Biochemist: The target is a LytTR family transcriptional regulator from Syntrophales, with this sequence: MPKKSIKELSQELEPNQFWQIHRSTIVNVSKIENVSRSLTGRGILKLKNRPDSLTVSRQYLYLFKQM

The starting binder is this nanobody: EVQLVESGGGVVQPGGSLRLSCVASRITGDLIAVAWYRQTPGNQRDWLATILLGGRTRYADSVKGRFTVSRDNAKNTVYLQMNSLRPEDTALYYCRDLTRDYWGQGTLVTVSS

Structural biologist: All the structures and binding effects here come from computation rather than measurement.

Biochemist: Trial 1 is I32L in CDR1, numbering sequentially along the chain. Does it reduce the binder's affinity for the target?

Structural biologist: The starting design, our reference until something beats it, has no reliable pose, so its contacts are unknown. Yes, I32L reduces predicted affinity. The variant can't be placed either, which leaves the drop unexplained.

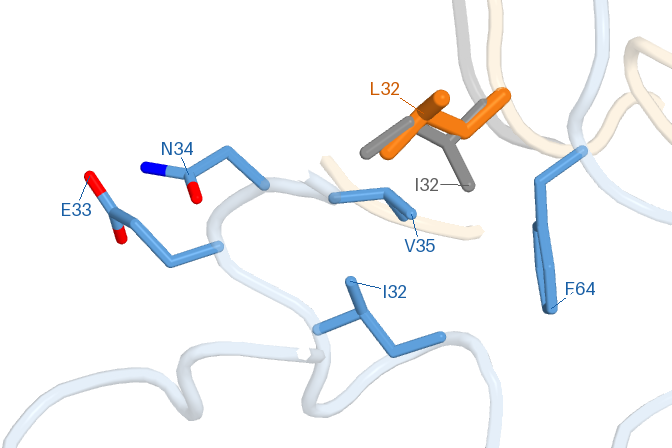
I32L with target Ile32, Asn34, Val35 and Phe64, showing the old side chain in gray, the new one in orange and target residues in blue. These views use one predicted model apiece and draw its polar contacts as dashes; the description keeps to bonds found in a majority of the models.

Biochemist: Should trial 2, T50Y in CDR2, go into the affinity-maturation round?

Structural biologist: No; it seems to undermine modelled binding. Tyrosine is much bulkier than threonine, but with neither pose settled I can't point to a clash.

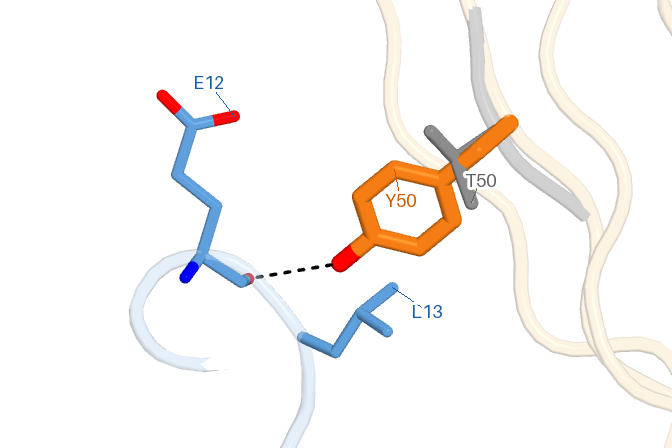
T50Y with target Glu12 and Leu13, the old binder laid onto the new pose.

Biochemist: Trial 3 is L98I in CDR3. Tighter or looser binding?

Structural biologist: Neither, really, in the prediction, so the reference stays. The mutation preserves size and hydrophobicity, and the pose remains uncertain.

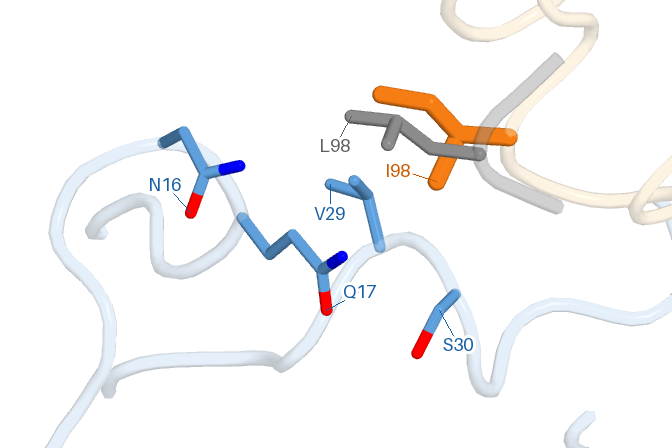
L98I with target Asn16, Gln17, Val29 and Ser30.

Biochemist: Trial 4 pairs I32K in CDR1 with R56Y in CDR2. Should I prioritize it when choosing which binders to make?

Structural biologist: No, deprioritize it; predicted binding falls. One mutation adds a positive charge and the other trades one for a ring. No dependable pose emerges, and I can't separate their effects.

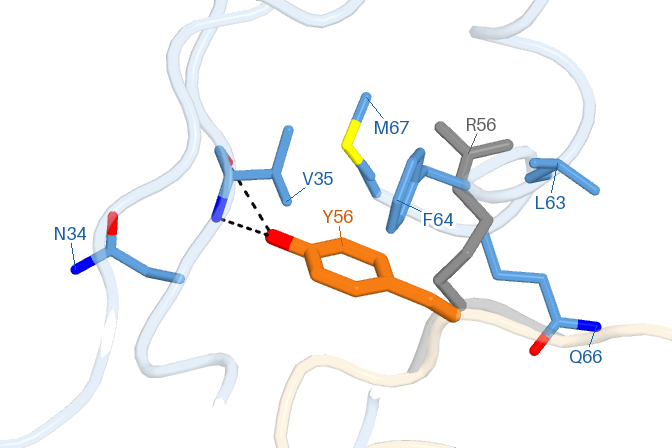
R56Y with target Asn34, Val35, Leu63 and Phe64, the old binder laid onto the new pose.

Biochemist: In trial 5, does the T50K variant bind more tightly than the reference?

Structural biologist: No, it is predicted to bind less tightly. Its pose is unresolved too, so I can't say why lysine, like tyrosine, fares worse than threonine here.

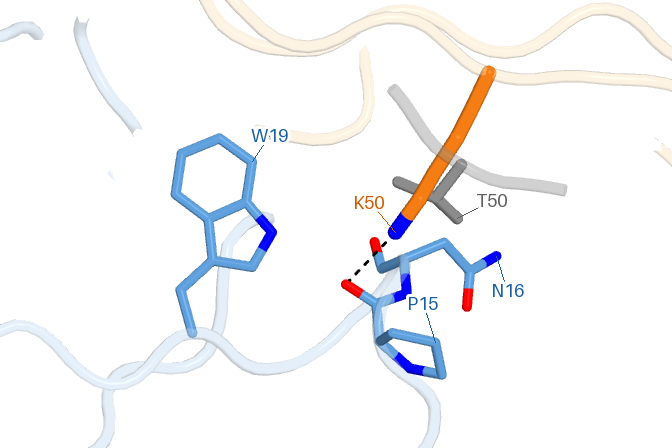
T50K with target Pro15, Asn16 and Trp19.

Biochemist: Trial 6 is L52Y in CDR2. Does that reduce affinity?

Structural biologist: Yes, computed affinity drops. A large ring may fit less well than leucine, though there is no trustworthy pose to check that against.

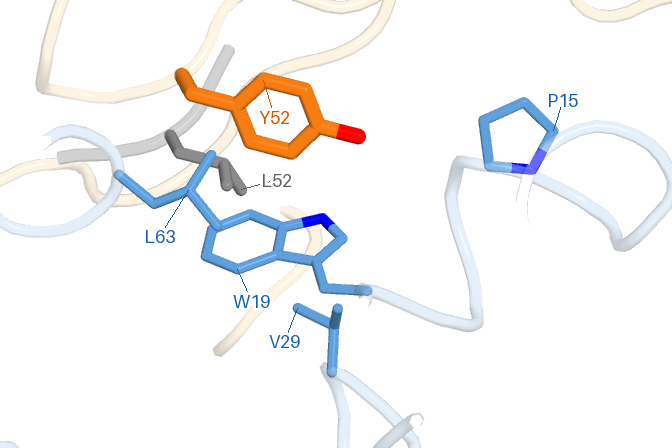
L52Y with target Pro15, Trp19, Val29 and Leu63.

Biochemist: Trial 7 is T57A, also in CDR2. Should it go into affinity maturation?

Structural biologist: Yes; it seems to boost predicted binding, and this variant becomes the reference. The binder now has a credible pose, in which its Ala57 only grazes target Trp19. That hardly explains the gain; perhaps losing the branched threonine lets the loop settle differently.

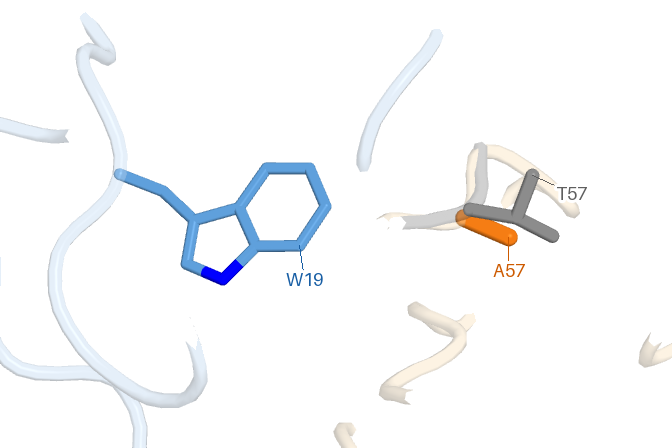
T57A with target Trp19.

Biochemist: Trial 8 combines R58Y in CDR2 with L98Q in CDR3. What do the old residues touch?

Structural biologist: Binder Arg58 hydrogen-bonds to the target backbone at Pro15 and Phe18 and rests against Pro15 and Trp19. Binder Leu98 just brushes target Asn16, Gln17, Val29 and Ser30.

Biochemist: Tighter or looser afterwards?

Structural biologist: Far looser, by prediction, and the pose becomes uncertain. Tyrosine can't reproduce arginine's array of hydrogen-bond donors, a plausible cause, although L98Q may contribute.

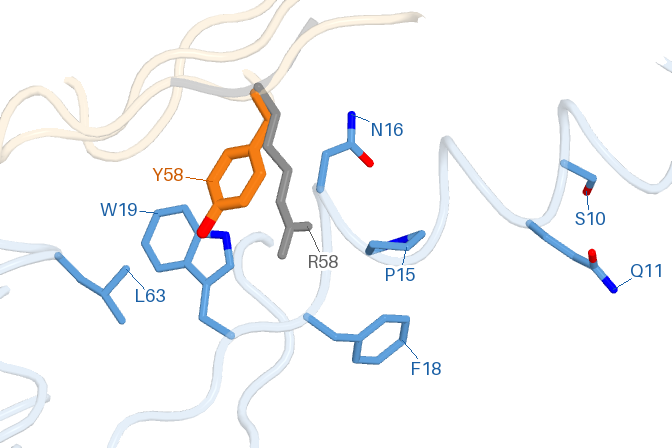
R58Y with target Pro15, Asn16, Phe18 and Trp19.

Biochemist: Trial 9 is R58E alone, replacing that same backbone-binding arginine. Should I prioritize it?

Structural biologist: No, move it down the list; expected binding falls, and the binder again has no clear placement. Backbone carbonyls need donors, and glutamate's carboxylate offers none, which suggests that arginine's hydrogen bonds help anchor the binder.

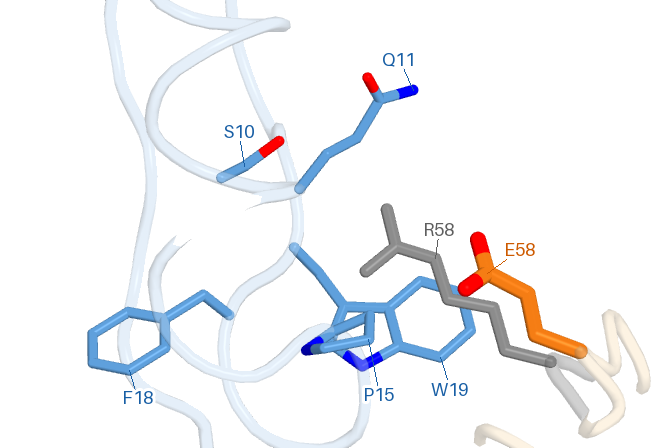
R58E with target Ser10, Pro15, Phe18 and Trp19.

Biochemist: Trial 10 is R56T. Does this variant bind more tightly than the reference?

Structural biologist: Binder Arg56 lies against target Trp19, Tyr62 and Leu63. And yes, the variant is modelled as binding more tightly, so R56T joins T57A in the reference. Threonine touches the same residues. This largely hydrophobic patch probably suits a compact, neutral side chain better than a long, charged one.

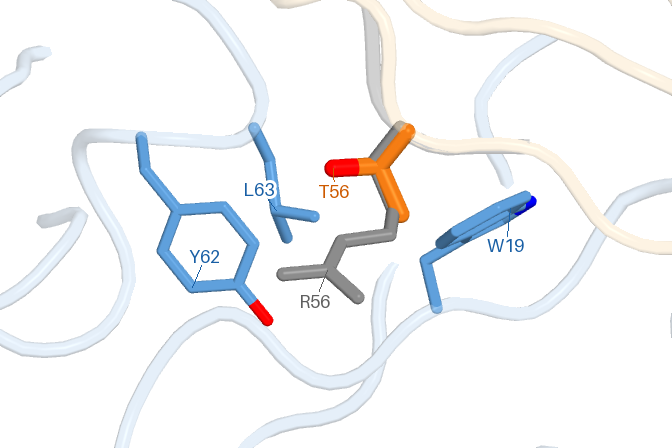
R56T with target Trp19, Tyr62 and Leu63.

Biochemist: Trial 11 makes L52F and R58M together. Do they reduce affinity?

Structural biologist: Binder Leu52 nestles against target Trp19, Leu63 and Phe64. Binder Arg58 keeps its earlier contacts and now also hydrogen-bonds to target Ser10. Yes, the pair reduces predicted affinity sharply, leaving no reliable pose. Methionine can't donate those hydrogen bonds, and phenylalanine may crowd leucine's site; either or both could be responsible.

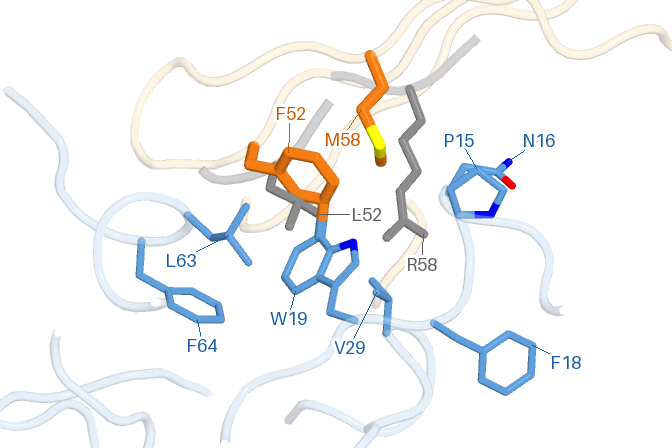
R58M and L52F with target Pro15, Phe18, Trp19, Leu63 and Phe64.

Biochemist: Trial 12 is D30N in CDR1 with L53F in CDR2. Where do those sit?

Structural biologist: Binder Asp30 hydrogen-bonds to target Gln66, and binder Leu53 leans on target Phe64 and Gln66.

Biochemist: Should the pair go into the maturation round?

Structural biologist: No; it appears to weaken computed binding. The new Asn30 only skims target Met67, while Phe53 keeps leucine's partners and adds Met67. Binder Asn73 picks up a hydrogen bond to target Gln66, but binder Ile32 loses its packing against target Asn34 and Val35. The added contacts apparently don't repay the losses.

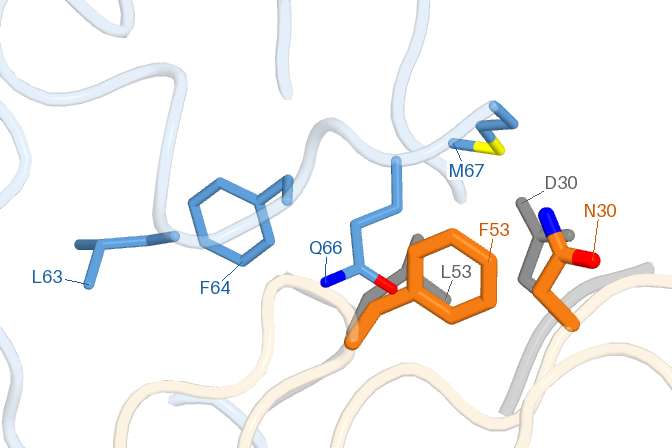
L53F and D30N with target Leu63, Phe64, Gln66 and Met67.

Biochemist: Trial 13 combines T50M and L53S. Tighter or looser?

Structural biologist: Binder Thr50 hydrogen-bonds to the backbone of target Asn16 and touches Asn16 and Trp19; binder Leu53 still lies on target Phe64 and Gln66. The prediction is tighter, and both mutations enter the reference.

Met50 keeps the packing without the hydrogen bond. Ser53 touches target Phe64 and Lys65 and hydrogen-bonds to the Lys65 backbone. Elsewhere, binder Asp30 gains a salt bridge with target Lys65, binder Leu52 reaches target Val29, and binder Arg58 bonds to the backbone of target Asn16. Binder Tyr37 loses its hydrogen bond to that asparagine, and binder Ile32 leaves target Asn34 and Val35. Serine may make room for the lysine while methionine suits the tryptophan, but neither mutation can take the credit alone.

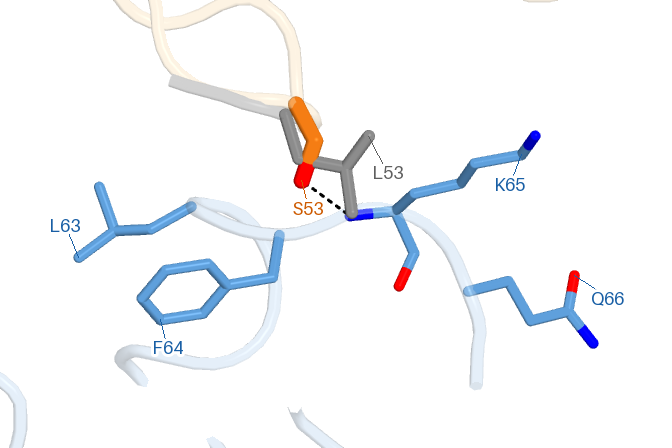
L53S with target Leu63, Phe64, Lys65 and Gln66.

Biochemist: Trial 14 is T56W, replacing the threonine on target Trp19, Tyr62 and Leu63. Should I prioritize making it?

Structural biologist: No, deprioritize it; predicted binding falls steeply. Tryptophan keeps those partners and even hydrogen-bonds to the Tyr62 backbone, and binder Ile32 regains target Asn34. But binder Ser53 leaves target Lys65, moving its hydrogen bond to the Phe64 backbone, and binder Asp30 loses its salt bridge. The bulk probably nudges the neighbouring loops out of position.

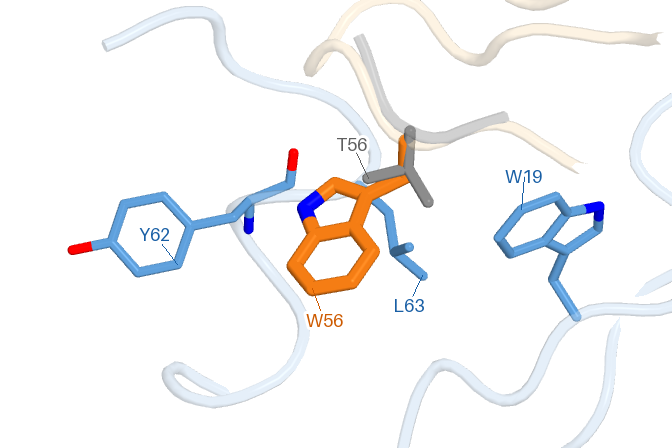
T56W with target Trp19, Tyr62 and Leu63.

Biochemist: Trial 15 is G54N in CDR2. Does it bind more tightly than the reference?

Structural biologist: Binder Gly54 shares a backbone-to-backbone hydrogen bond with target Leu63. No, the variant is expected to bind much less tightly, and it has no convincing pose. Glycine allows close approach and unusual backbone angles, and this turn may need either.

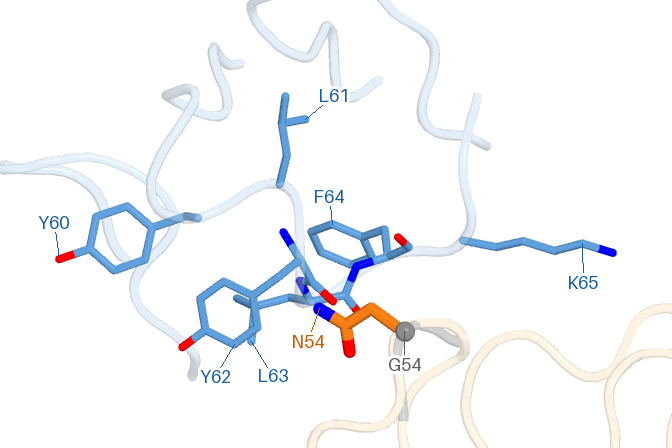
G54N with target Tyr62, Leu63, Phe64 and Lys65, the variant laid onto the earlier design's pose.

Biochemist: Trial 16 is T56F, again at the threonine facing target Trp19, Tyr62 and Leu63. Does it reduce affinity?

Structural biologist: Yes, it greatly reduces modelled affinity. Phenylalanine touches the same patch, but binder Ser53 again abandons target Lys65 for the Phe64 backbone. The salt bridge survives this time, so the displaced serine is the likelier common thread between this ring and tryptophan.

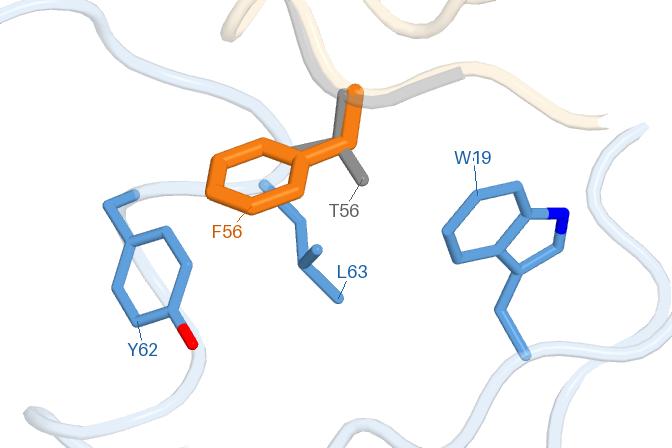
T56F with target Trp19, Tyr62 and Leu63.

Biochemist: Trial 17 pairs R58Y with R96T in CDR3. Should they go into affinity maturation?

Structural biologist: Binder Arg58 now hydrogen-bonds to the target backbone at Asn16 and Phe18 and lies against Trp19, while binder Arg96 scarcely reaches target Glu14 and Gln17. No; the pair seems to undermine predicted binding severely, and the pose is no longer defined. R96T isn't tested alone, but the result fits every other replacement of Arg58.

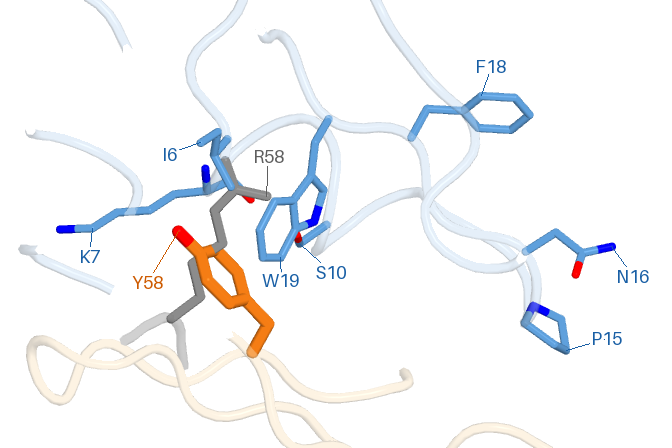
R58Y with target Ser10, Pro15, Asn16, Phe18 and Trp19.

Biochemist: Which design is best overall?

Structural biologist: The one from trial 13, carrying T50M, L53S, R56T and T57A. It is predicted to bind far better than the start, with a confidently modelled interface. Its sequence is: EVQLVESGGGVVQPGGSLRLSCVASRITGDLIAVAWYRQTPGNQRDWLAMILSGGTARYADSVKGRFTVSRDNAKNTVYLQMNSLRPEDTALYYCRDLTRDYWGQGTLVTVSS

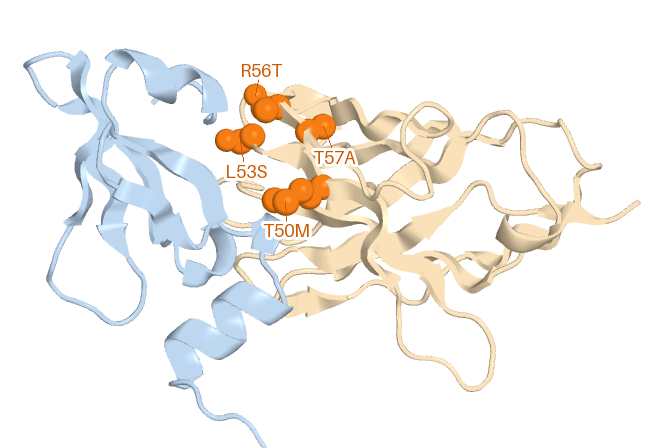
The whole final complex, with the target in pale blue, the binder in pale orange and side chains that differ from the start as orange spheres.

Biochemist: So what does this target want from a binder?

Structural biologist: The predictions favor an interface carried by CDR2, with moderate-sized side chains around target Trp19 and hydrogen bonds to the exposed backbone nearby. On the binder, that means flexible, nonpolar Met50, aliphatic Leu52 and compact Thr56, which together cover target Trp19, Val29, Tyr62 and Leu63, plus a small alanine at 57.

For the hydrogen bonds, they favor arginine at binder position 58 facing target Asn16 and Phe18, glycine at 54 against target Leu63, and small, polar serine at 53 against target Lys65, though Ser53 and Met50 are supported only as a pair. At the edge, binder Asp30 pairs with that lysine and binder Ile32 meets target Ile32 and Phe64. CDR3 adds contacts with target Gln17 and Lys48.

The predictions argue against large rings at binder position 56 and against replacing Gly54 or Arg58. More tentatively, they disfavor aromatics at 50, 52 and 53, lysine at 50 and changes at 32. A bigger side chain can add contacts of its own and still lower predicted affinity, apparently by disturbing those of its neighbours.